How do you get a small helical protein to cover a greasy patch whose rim is studded with arginines? That was the problem posed by this site on an oxidoreductase from Actinomycetes, where mostly helical segments present leucine, valine, phenylalanine and proline right beside charged groups.

Target sequence: MDDNENRASVRGKVAVITGGARGVGAATAQLLVDKGARVAIIDLEESQVVFDRGAASVLSLKGDVTDANDMAAAVEKVLDHFGRIDIVIANAGVAARGSTVRASSTQVNDRLWNINVGGVFTTVRACLPSVIANRGHVVLLSSVFAFLNGAGTLPYAMSKAAVEQLGRGLGVELASHGVTVTTVYFSLVDTEMIRQSVDSDPTAQKLLGTLPRPFRKRITPAEAASAIVGGVERRKARVFRPRRWAGVSALRGVVSVVLDAHQASDATTQTMLRELDRRDGEGRLTS

Starting minibinder, 87 residues: MSSREVIEIVDFMTEFLDEMKKKIDDNDDDGNKDLRNLRFAFLWIFYLQAKIFLRKYAKDDPELREYLESKIKLFHDELEKFADIDD

Predicted starting complex, target first:
């Protein structure tokens, strides 16, 4: 099928991006501006990013996605400034250092879920009236961990499975409104999140090392941004990067049975999980 | 399960992957991206299953162990080729 026949230009459209001050969010904002969109960045920190098109194309707002009043106020400012919202990209999210459920911190888990699940839900809900009015787009950042077991990172994996479920259900709910919902599945993106949660953690590195190299391939923030914007332009329900994960997802029922059984008896995996089980789970969240 | 049954299953896995590769190659260009992605997923499934077979059935069977180690290497090497593909 020729994807070009269903393209939806972003030129002149207004996009709201949460977590847009750095990483994938910042790369996505830059790409949208380059394509002629207007962008509102909502982040805990005000963005210092300077765009070629000047201030009229970009609005930077401070907002906490876990605070419904904050988000409502931020969205109101976007509507005052740009007059509409066509695209919402719920990109704000965090990861924690690897841990087992038994060893994990309740406080870290609660904060992670408040941001990755509650924050996404709040962001979508705040933007949705305008997105519906403009027959726009919703983009949700899930992960390949939405359908892999996530042993050693279950709070994160659980949060991304919840986001996947939101994307599937919202896509059905919004079909009659002419709004598309794109659920994005990345494995590893070369960002501060991965450097802090994986690269600085030898146990996490050894767990990842049990996978063949194609499963450990990282994409750049620019490649991630291209995938997100391409999903909007092509009205795709699902976007995978690396693309090979689409096949794994299509066969996820069989993959999960075999992978879970293998990992349950794999000596290296079990040794690393025992190490996680014995260590302090009070690690820092990274966005 | 007997050693013969394990070998028959893994031979089928190998033949299945080979037939998928032939079909992908015969359609050349970029026409079979979905089929290539499915073959990648089957490679992983079969790789993992062969490792489970090795652990479960080959403890006291040197011939089965050698056979399975050979197939695991084959599947692994095929998976590794995807690391070099622009995706």
């Amino acid at each position: 099928m020729d994807d070009n026949e269903n393209r939806a230009s972003v030129r002149g459209k207004v996009a709201v991006i949460t977590g847009g001050a750095r990483g994938v969010g910042a790369a996505t904002a830059q790409l949208l501006v380059d394509k002629g969109a207007r962008v509102a960045i909502i982040d805990l920190e005000e963005s210092q990013v300077v765009f070629d098109r000047g201030a009229a194309s970009v609005l930077s707002l401070k907002g906490d996605v876990t605070d419904a009043n904050d988000m409502a106020a931020a969205v109101e400012k976007v509507l005052d400034h740009f007059g509409r919202i066509d695209i919402v990209i719920a990109n704000a999210g965090v990861a924690a250092r690897g841990s087992t459920v038994r060893a994990s911190s309740t406080q870290v888990n609660d904060r992670l879920w408040n941001i990755n699940v509650g924050g996404v839900f709040t962001t979508v809900r705040a933007c949705l009236p305008s997105v519906i009015a403009n027959r726009g787009h919703v983009v949700l950042l899930s992960s390949v961990f939405a359908f892999l077991n996530g042993a050693g990172t279950l709070p994160y994996a659980m949060s991304k499975a919840a986001v996947e479920q939101l994307g599937r259900g919202l896509g059905v709910e919004l079909a009659s409104h002419g709004v598309t919902v794109t659920t994005v599945y990345f494995s590893l993106v070369d960002t501060e999140m991965i450097r802090q949660s994986v690269d600085s953690d030898p146990t996490a590195q050894k767990l990842l090392g049990t996978l063949p190299r194609p499963f450990r391939k990282r994409i750049t923030p620019a490649e991630a941004a291209s995938a997100i914007v391409g999903g909007v332009e092509r009205r795709k329900a699902r976007v995978f990067r690396p693309r090979r994960w689409a096949g794994v997802s299509a066969l996820r029922g069989v993959v999960s049975v075999v992978l879970d059984a293998h990992q349950a008896s794999d000596a290296t995996t079990q040794t690393m999980l025992r190490e996680l089980d014995r260590r302090d789970g009070e690690g820092r969240l990274t966005s | 399960m007997s050693s013969r049954e394990v070998i028959e299953i893994v031979d089928f896995m190998t033949e299945f992957l080979d037939e998928m590769k032939k079909k992908i190659d015969d359609n050349d260009d970029d026409g079979n991206k979905d089929l290539r992605n499915l073959r990648f997923a089957f490679l992983w499934i079969f790789y993992l299953q062969a490792k489970i077979f090795l652990r479960k059935y080959a403890k006291d069977d040197p011939e089965l162990r050698e056979y399975l180690e050979s197939k695991i290497k084959l599947f692994h090497d095929e998976l590794e080729k995807f690391a070099d593909i622009d995706d």

All structures and effects here came from comparing computed models, and none was measured.

At the start, the binder's second helix laid Phe40, Trp44, Ile45 and Leu48 along the target's nonpolar surface. Its third helix met the target's Pro212, Arg213 and Pro214, and its acidic tail reached target Arg243 and Arg244. In each round, a script made one or two substitutions in the working design, meaning the best one so far.

In round 1, upon W44F and E80M, the complex was predicted to form less readily. Binder Trp44 had reached the target's Leu148, Phe215, Val248, Val255 and Leu259, whereas the smaller phenylalanine kept only Phe215 and Val255. On the third helix, Met80 still lay against target Arg213 but could not make glutamate's salt bridge or hydrogen bond. Either loss could have been responsible, and a new salt bridge from binder Arg55 to target Asp266 evidently did not compensate. The starting design stayed.

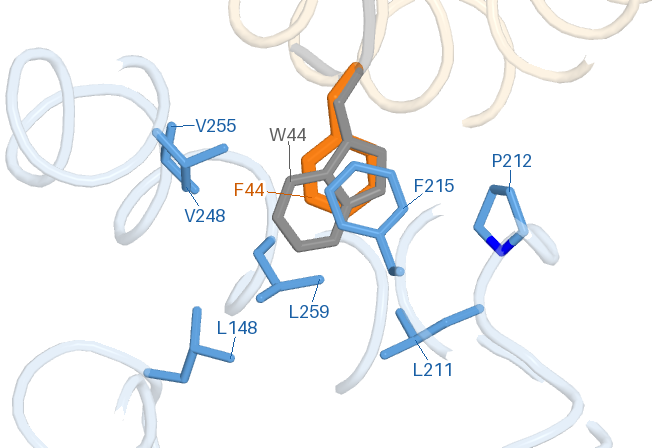
W44F amid target residues including Leu148, Phe215, Val248, Val255 and Leu259, with the old side chain gray, the new one orange and the target's residues blue. Here and below, any dashes link polar atoms that lie close in one sampled model; the text goes by what most predictions agree on, which may be fewer bonds.

The round 2 binder, carrying F82L, underperformed the working design in predicted binding. Phe82, on the binder's third helix, had rested on target Pro214 while its backbone hydrogen-bonded to target Arg244. Leucine kept the backbone bond but lost the proline contact, and the binder's Ile85 lost its bond to target Lys217. Aromatic rings stack well on proline, which may be why another hydrophobic side chain was not enough. The substitution was dropped.

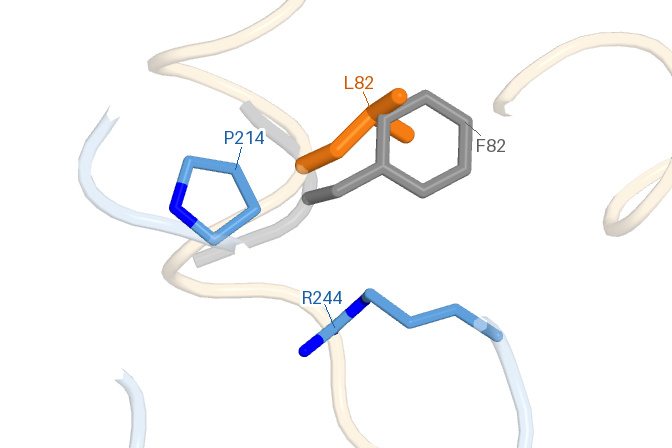
F82L beside target Pro214 and Arg244.

Introducing F82D in round 3 was predicted to lower binding. Aspartate kept the backbone bond and added a salt bridge to target Arg244, but the Pro214 contact disappeared again. Other contacts slipped too, including that of binder Phe40 with target Val248. Pairing with a charge on the rim was apparently worth less than the ring's packing, and Phe82 remained.

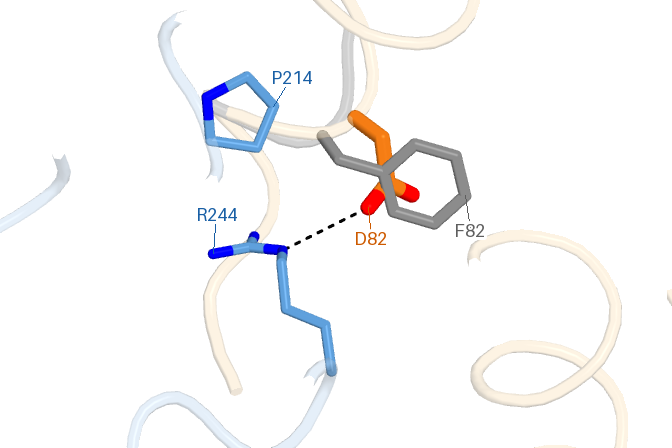
F82D beside target Pro214 and Arg244.

With E19K in round 4, the modelled complex formed more readily. Position 19 sits on the binder's first helix, and neither glutamate nor lysine made a lasting contact with the target, so the contacts do not explain the gain. Reversing a charge might have eased repulsion within this acidic binder, but that is a guess. E19K was carried forward.

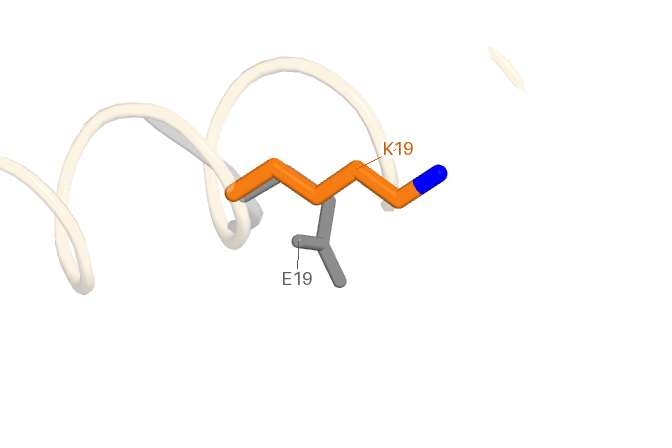
E19K on the binder, with no target residue near enough to draw.

Round 5's variant, bearing W44L and I45Y, fell far short of the working design in predicted binding. Its placement on the target was too uncertain for new contacts to be read. Before the change, Trp44 had spanned its broad nonpolar patch, and its neighbour Ile45 had fitted against target Leu251, Val254 and Val255. Leucine offers much less surface than tryptophan, while tyrosine brings bulk and a hydroxyl to an aliphatic spot. Either could have spoiled the fit, and neither was kept.

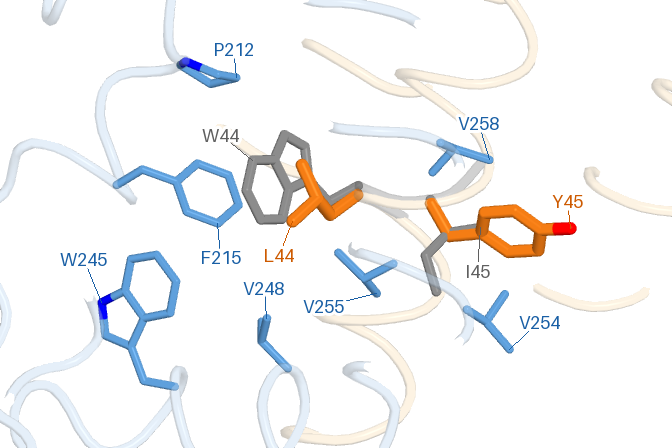
W44L and I45Y with target residues including Phe215, Trp245, Val248, Val254 and Val255.

Making L79V and A83R in round 6 sharply reduced the expected binding. In the working design, these third-helix residues had sat against the target, Leu79 on Phe215 and Ala83 on Arg213 and Pro214. The variant had no reliable bound arrangement. A long cation in place of a methyl group beside Arg213 could cause both crowding and repulsion, although valine's shorter reach and weaker preference for helices may also have mattered. The pair was discarded.

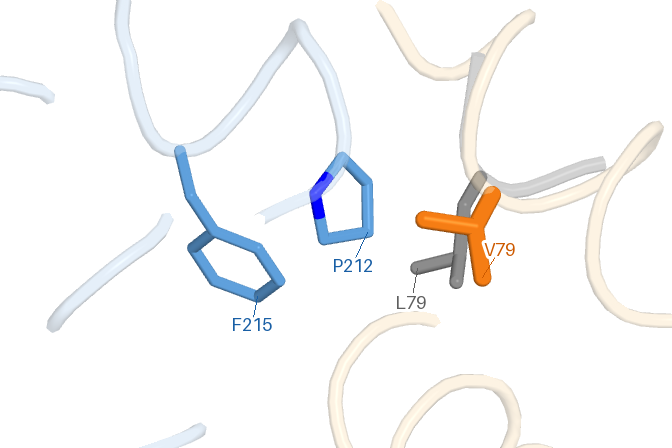
L79V near target Pro212 and Phe215.

Upon F42Q and L48Y in round 7, the complex was predicted to form far less readily. On the binder's second helix, Phe42 had covered target Leu251, and Leu48 had nestled among target Val258, Leu259 and His262. No trustworthy docking emerged for the variant. Glutamine probably made a poor partner for a leucine, and tyrosine may have been too long for the space at position 48, but their effects could not be separated. The working design was unchanged.

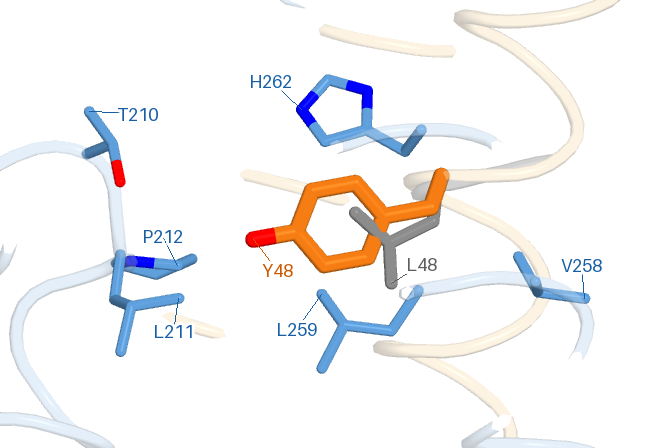
L48Y with target residues including Pro212, Val258, Leu259 and His262.

The binder carrying K51N and L79I in round 8 roughly matched the working design in predicted binding. Asn51, on the second helix, touched target His262 as lysine had, and Ile79 traded target Phe215 for Pro212 and Pro214. Binder Arg55 also gained a hydrogen bond to the His262 backbone. Both positions seemed to have some latitude, so a branch near the backbone at position 79, shared by isoleucine and valine, was unlikely to explain round 6 alone. The pair was not adopted.

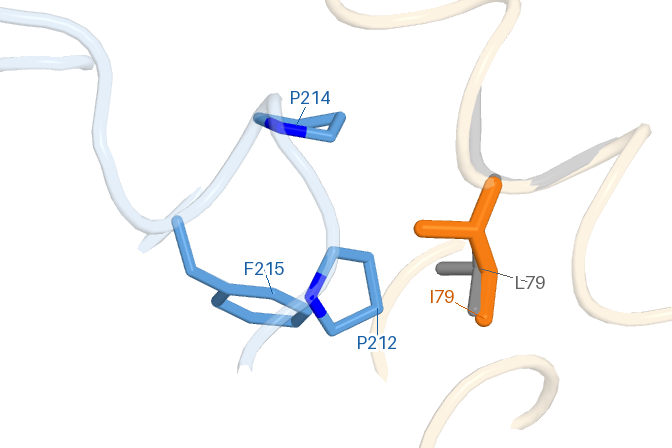
L79I near target Pro212, Pro214 and Phe215.

Introducing K33Q and R39E in round 9 raised predicted binding. Lys33, on the binder's second helix, had held a positive charge close to target Arg243, and neutral glutamine lay against that arginine instead. Position 39 had no persistent target contact in either form. Elsewhere, binder Ile52 picked up target Val258, while binder Asp87 lost a hydrogen bond to the Arg243 backbone. Relief of repulsion is a plausible explanation, though K33Q was never tested alone. Both substitutions joined E19K in the working design.

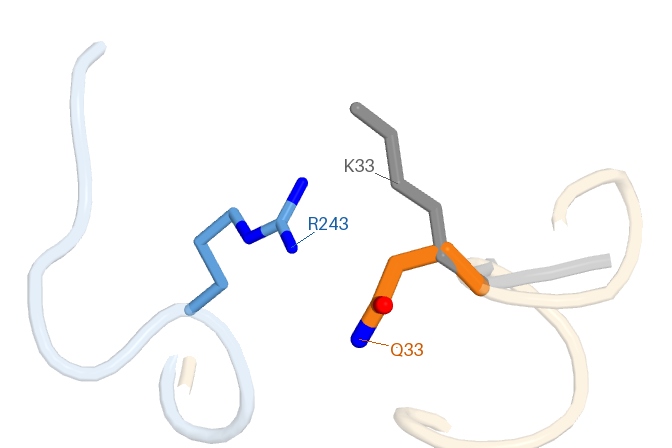
K33Q next to target Arg243.

After D34I and W44G in round 10, the modelled complex formed much less readily. Binder position 34 made no stable contact with the target before or after. At position 44, glycine merely grazed target Phe215, abandoning the rest of the surface that the indole had covered. Binder Tyr47 and Leu79 gained contacts with target Pro212, apparently to little avail. Lost packing and glycine's tendency to loosen helices were the likeliest causes, although D34I could have contributed. Both were rejected.

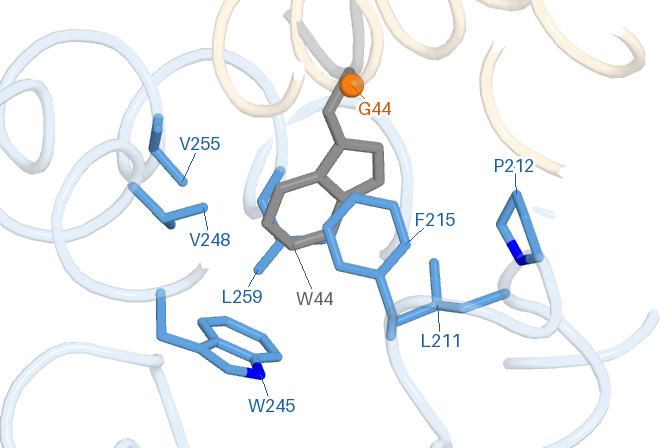
W44G amid target residues including Phe215, Trp245, Val248, Val255 and Leu259.

Round 11's binder, with L48G alone, trailed the working design badly in predicted binding. Leucine had touched target Val258, Leu259 and His262, whereas glycine only brushed Val258. Binder Trp44 was still present and even gained a contact with target Trp245, yet that did not rescue the design. This single substitution showed that position 48 mattered in its own right, presumably through both its fit and its support of the helix. Leu48 stayed.

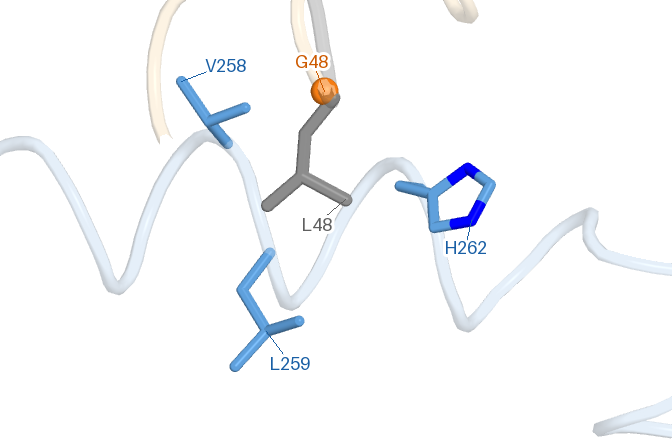
L48G facing target Val258, Leu259 and His262.

Introducing R4K in round 12 left expected binding essentially intact. It exchanged one positive side chain for another on the binder's first helix, and neither engaged the target consistently. With charge preserved and no contact at stake, there was probably little to change. Arg4 was retained.

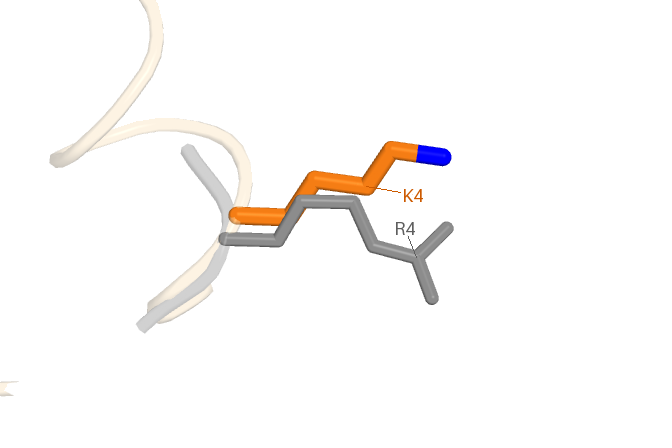
R4K on the binder, with no target residue within drawing range.

Upon E8K and E15L in round 13, the complex was predicted to form more readily. Both positions lie on the binder's first helix, and neither had a regular partner on the target before or after. Binder Arg55 gained a hydrogen bond to target Ser265, but the contacts offer no clear link between that bond and the substitutions. Removing two more glutamates may have helped the binder's own charge balance or folding. Both substitutions were carried forward.

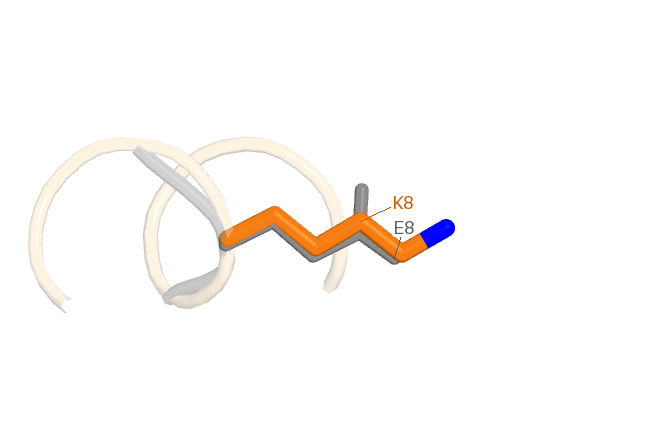
E8K on the binder, with no target residue close enough to appear.

The binder carrying L38Y and F82Y in round 14 was about level with the working design in predicted binding. On the second helix, Tyr38 kept leucine's contact with target Leu251 and added Ala250. Tyr82 preserved both the packing against target Pro214 and the backbone bond to target Arg244. That fitted the idea that position 82 needed an aromatic ring, which leucine and aspartate had lacked. Neither substitution was taken up.

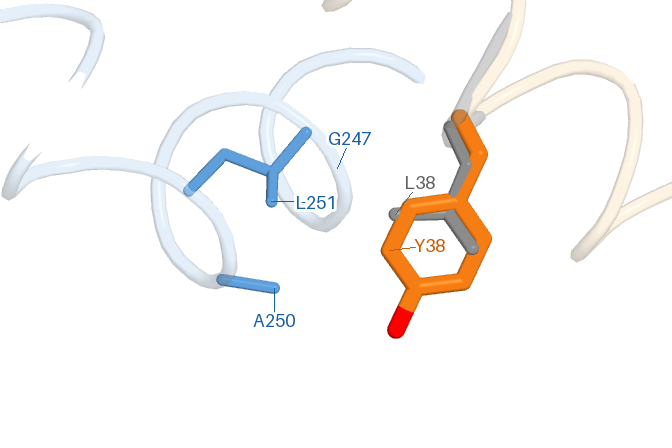
L38Y beside target Gly247, Ala250 and Leu251.

The best design overall was the one from round 13, combining E8K, E15L, E19K, K33Q and R39E. Its predicted binding was far better than that of the start, and its interface was modelled with confidence.

Final sequence: MSSREVIKIVDFMTLFLDKMKKKIDDNDDDGNQDLRNLEFAFLWIFYLQAKIFLRKYAKDDPELREYLESKIKLFHDELEKFADIDD

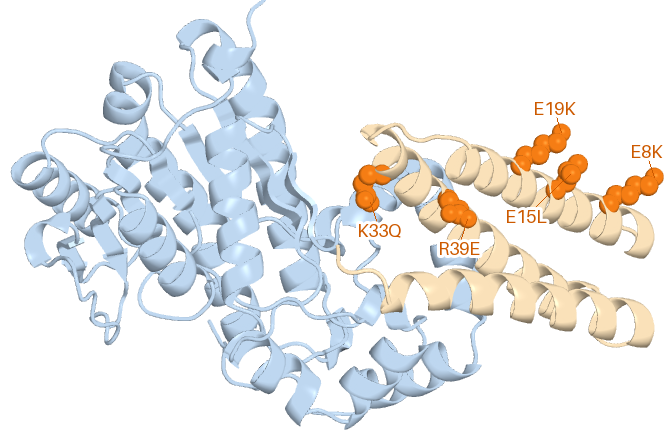
The whole final complex, with the target pale blue, the binder pale orange and the side chains changed by E8K, E15L, E19K, K33Q and R39E as orange spheres.

For this target, the predictions favored an unbroken hydrophobic face on the binder's second helix. That meant a large aromatic at Trp44, reaching from target Phe215 to Leu259, and an aliphatic side chain at Leu48 against target Val258, Leu259 and His262, with binder Phe40, Phe42 and Ile45 alongside. Of these, only Leu48 was tested alone, but every variant that replaced Trp44 fared worse. On the third helix, they favored an aromatic ring at position 82 against target Pro214. The best design also kept acidic Glu80 and small Ala83 beside target Arg213, and an acidic tail paired with target Lys217 and Arg244. Binder positions 38, 51 and 79 tolerated some variation.

The predicted gains came with a neutral residue at binder position 33, beside target Arg243 and introduced together with R39E, and with fewer glutamates on the first helix, for reasons the contacts left open. The models argued against shrinking the central side chains or giving up the ring at 82 for a salt bridge. On the less certain evidence of paired substitutions, they also disfavored polar or bulkier groups at 42, 45 and 48, and positive charges aimed at the target's arginines.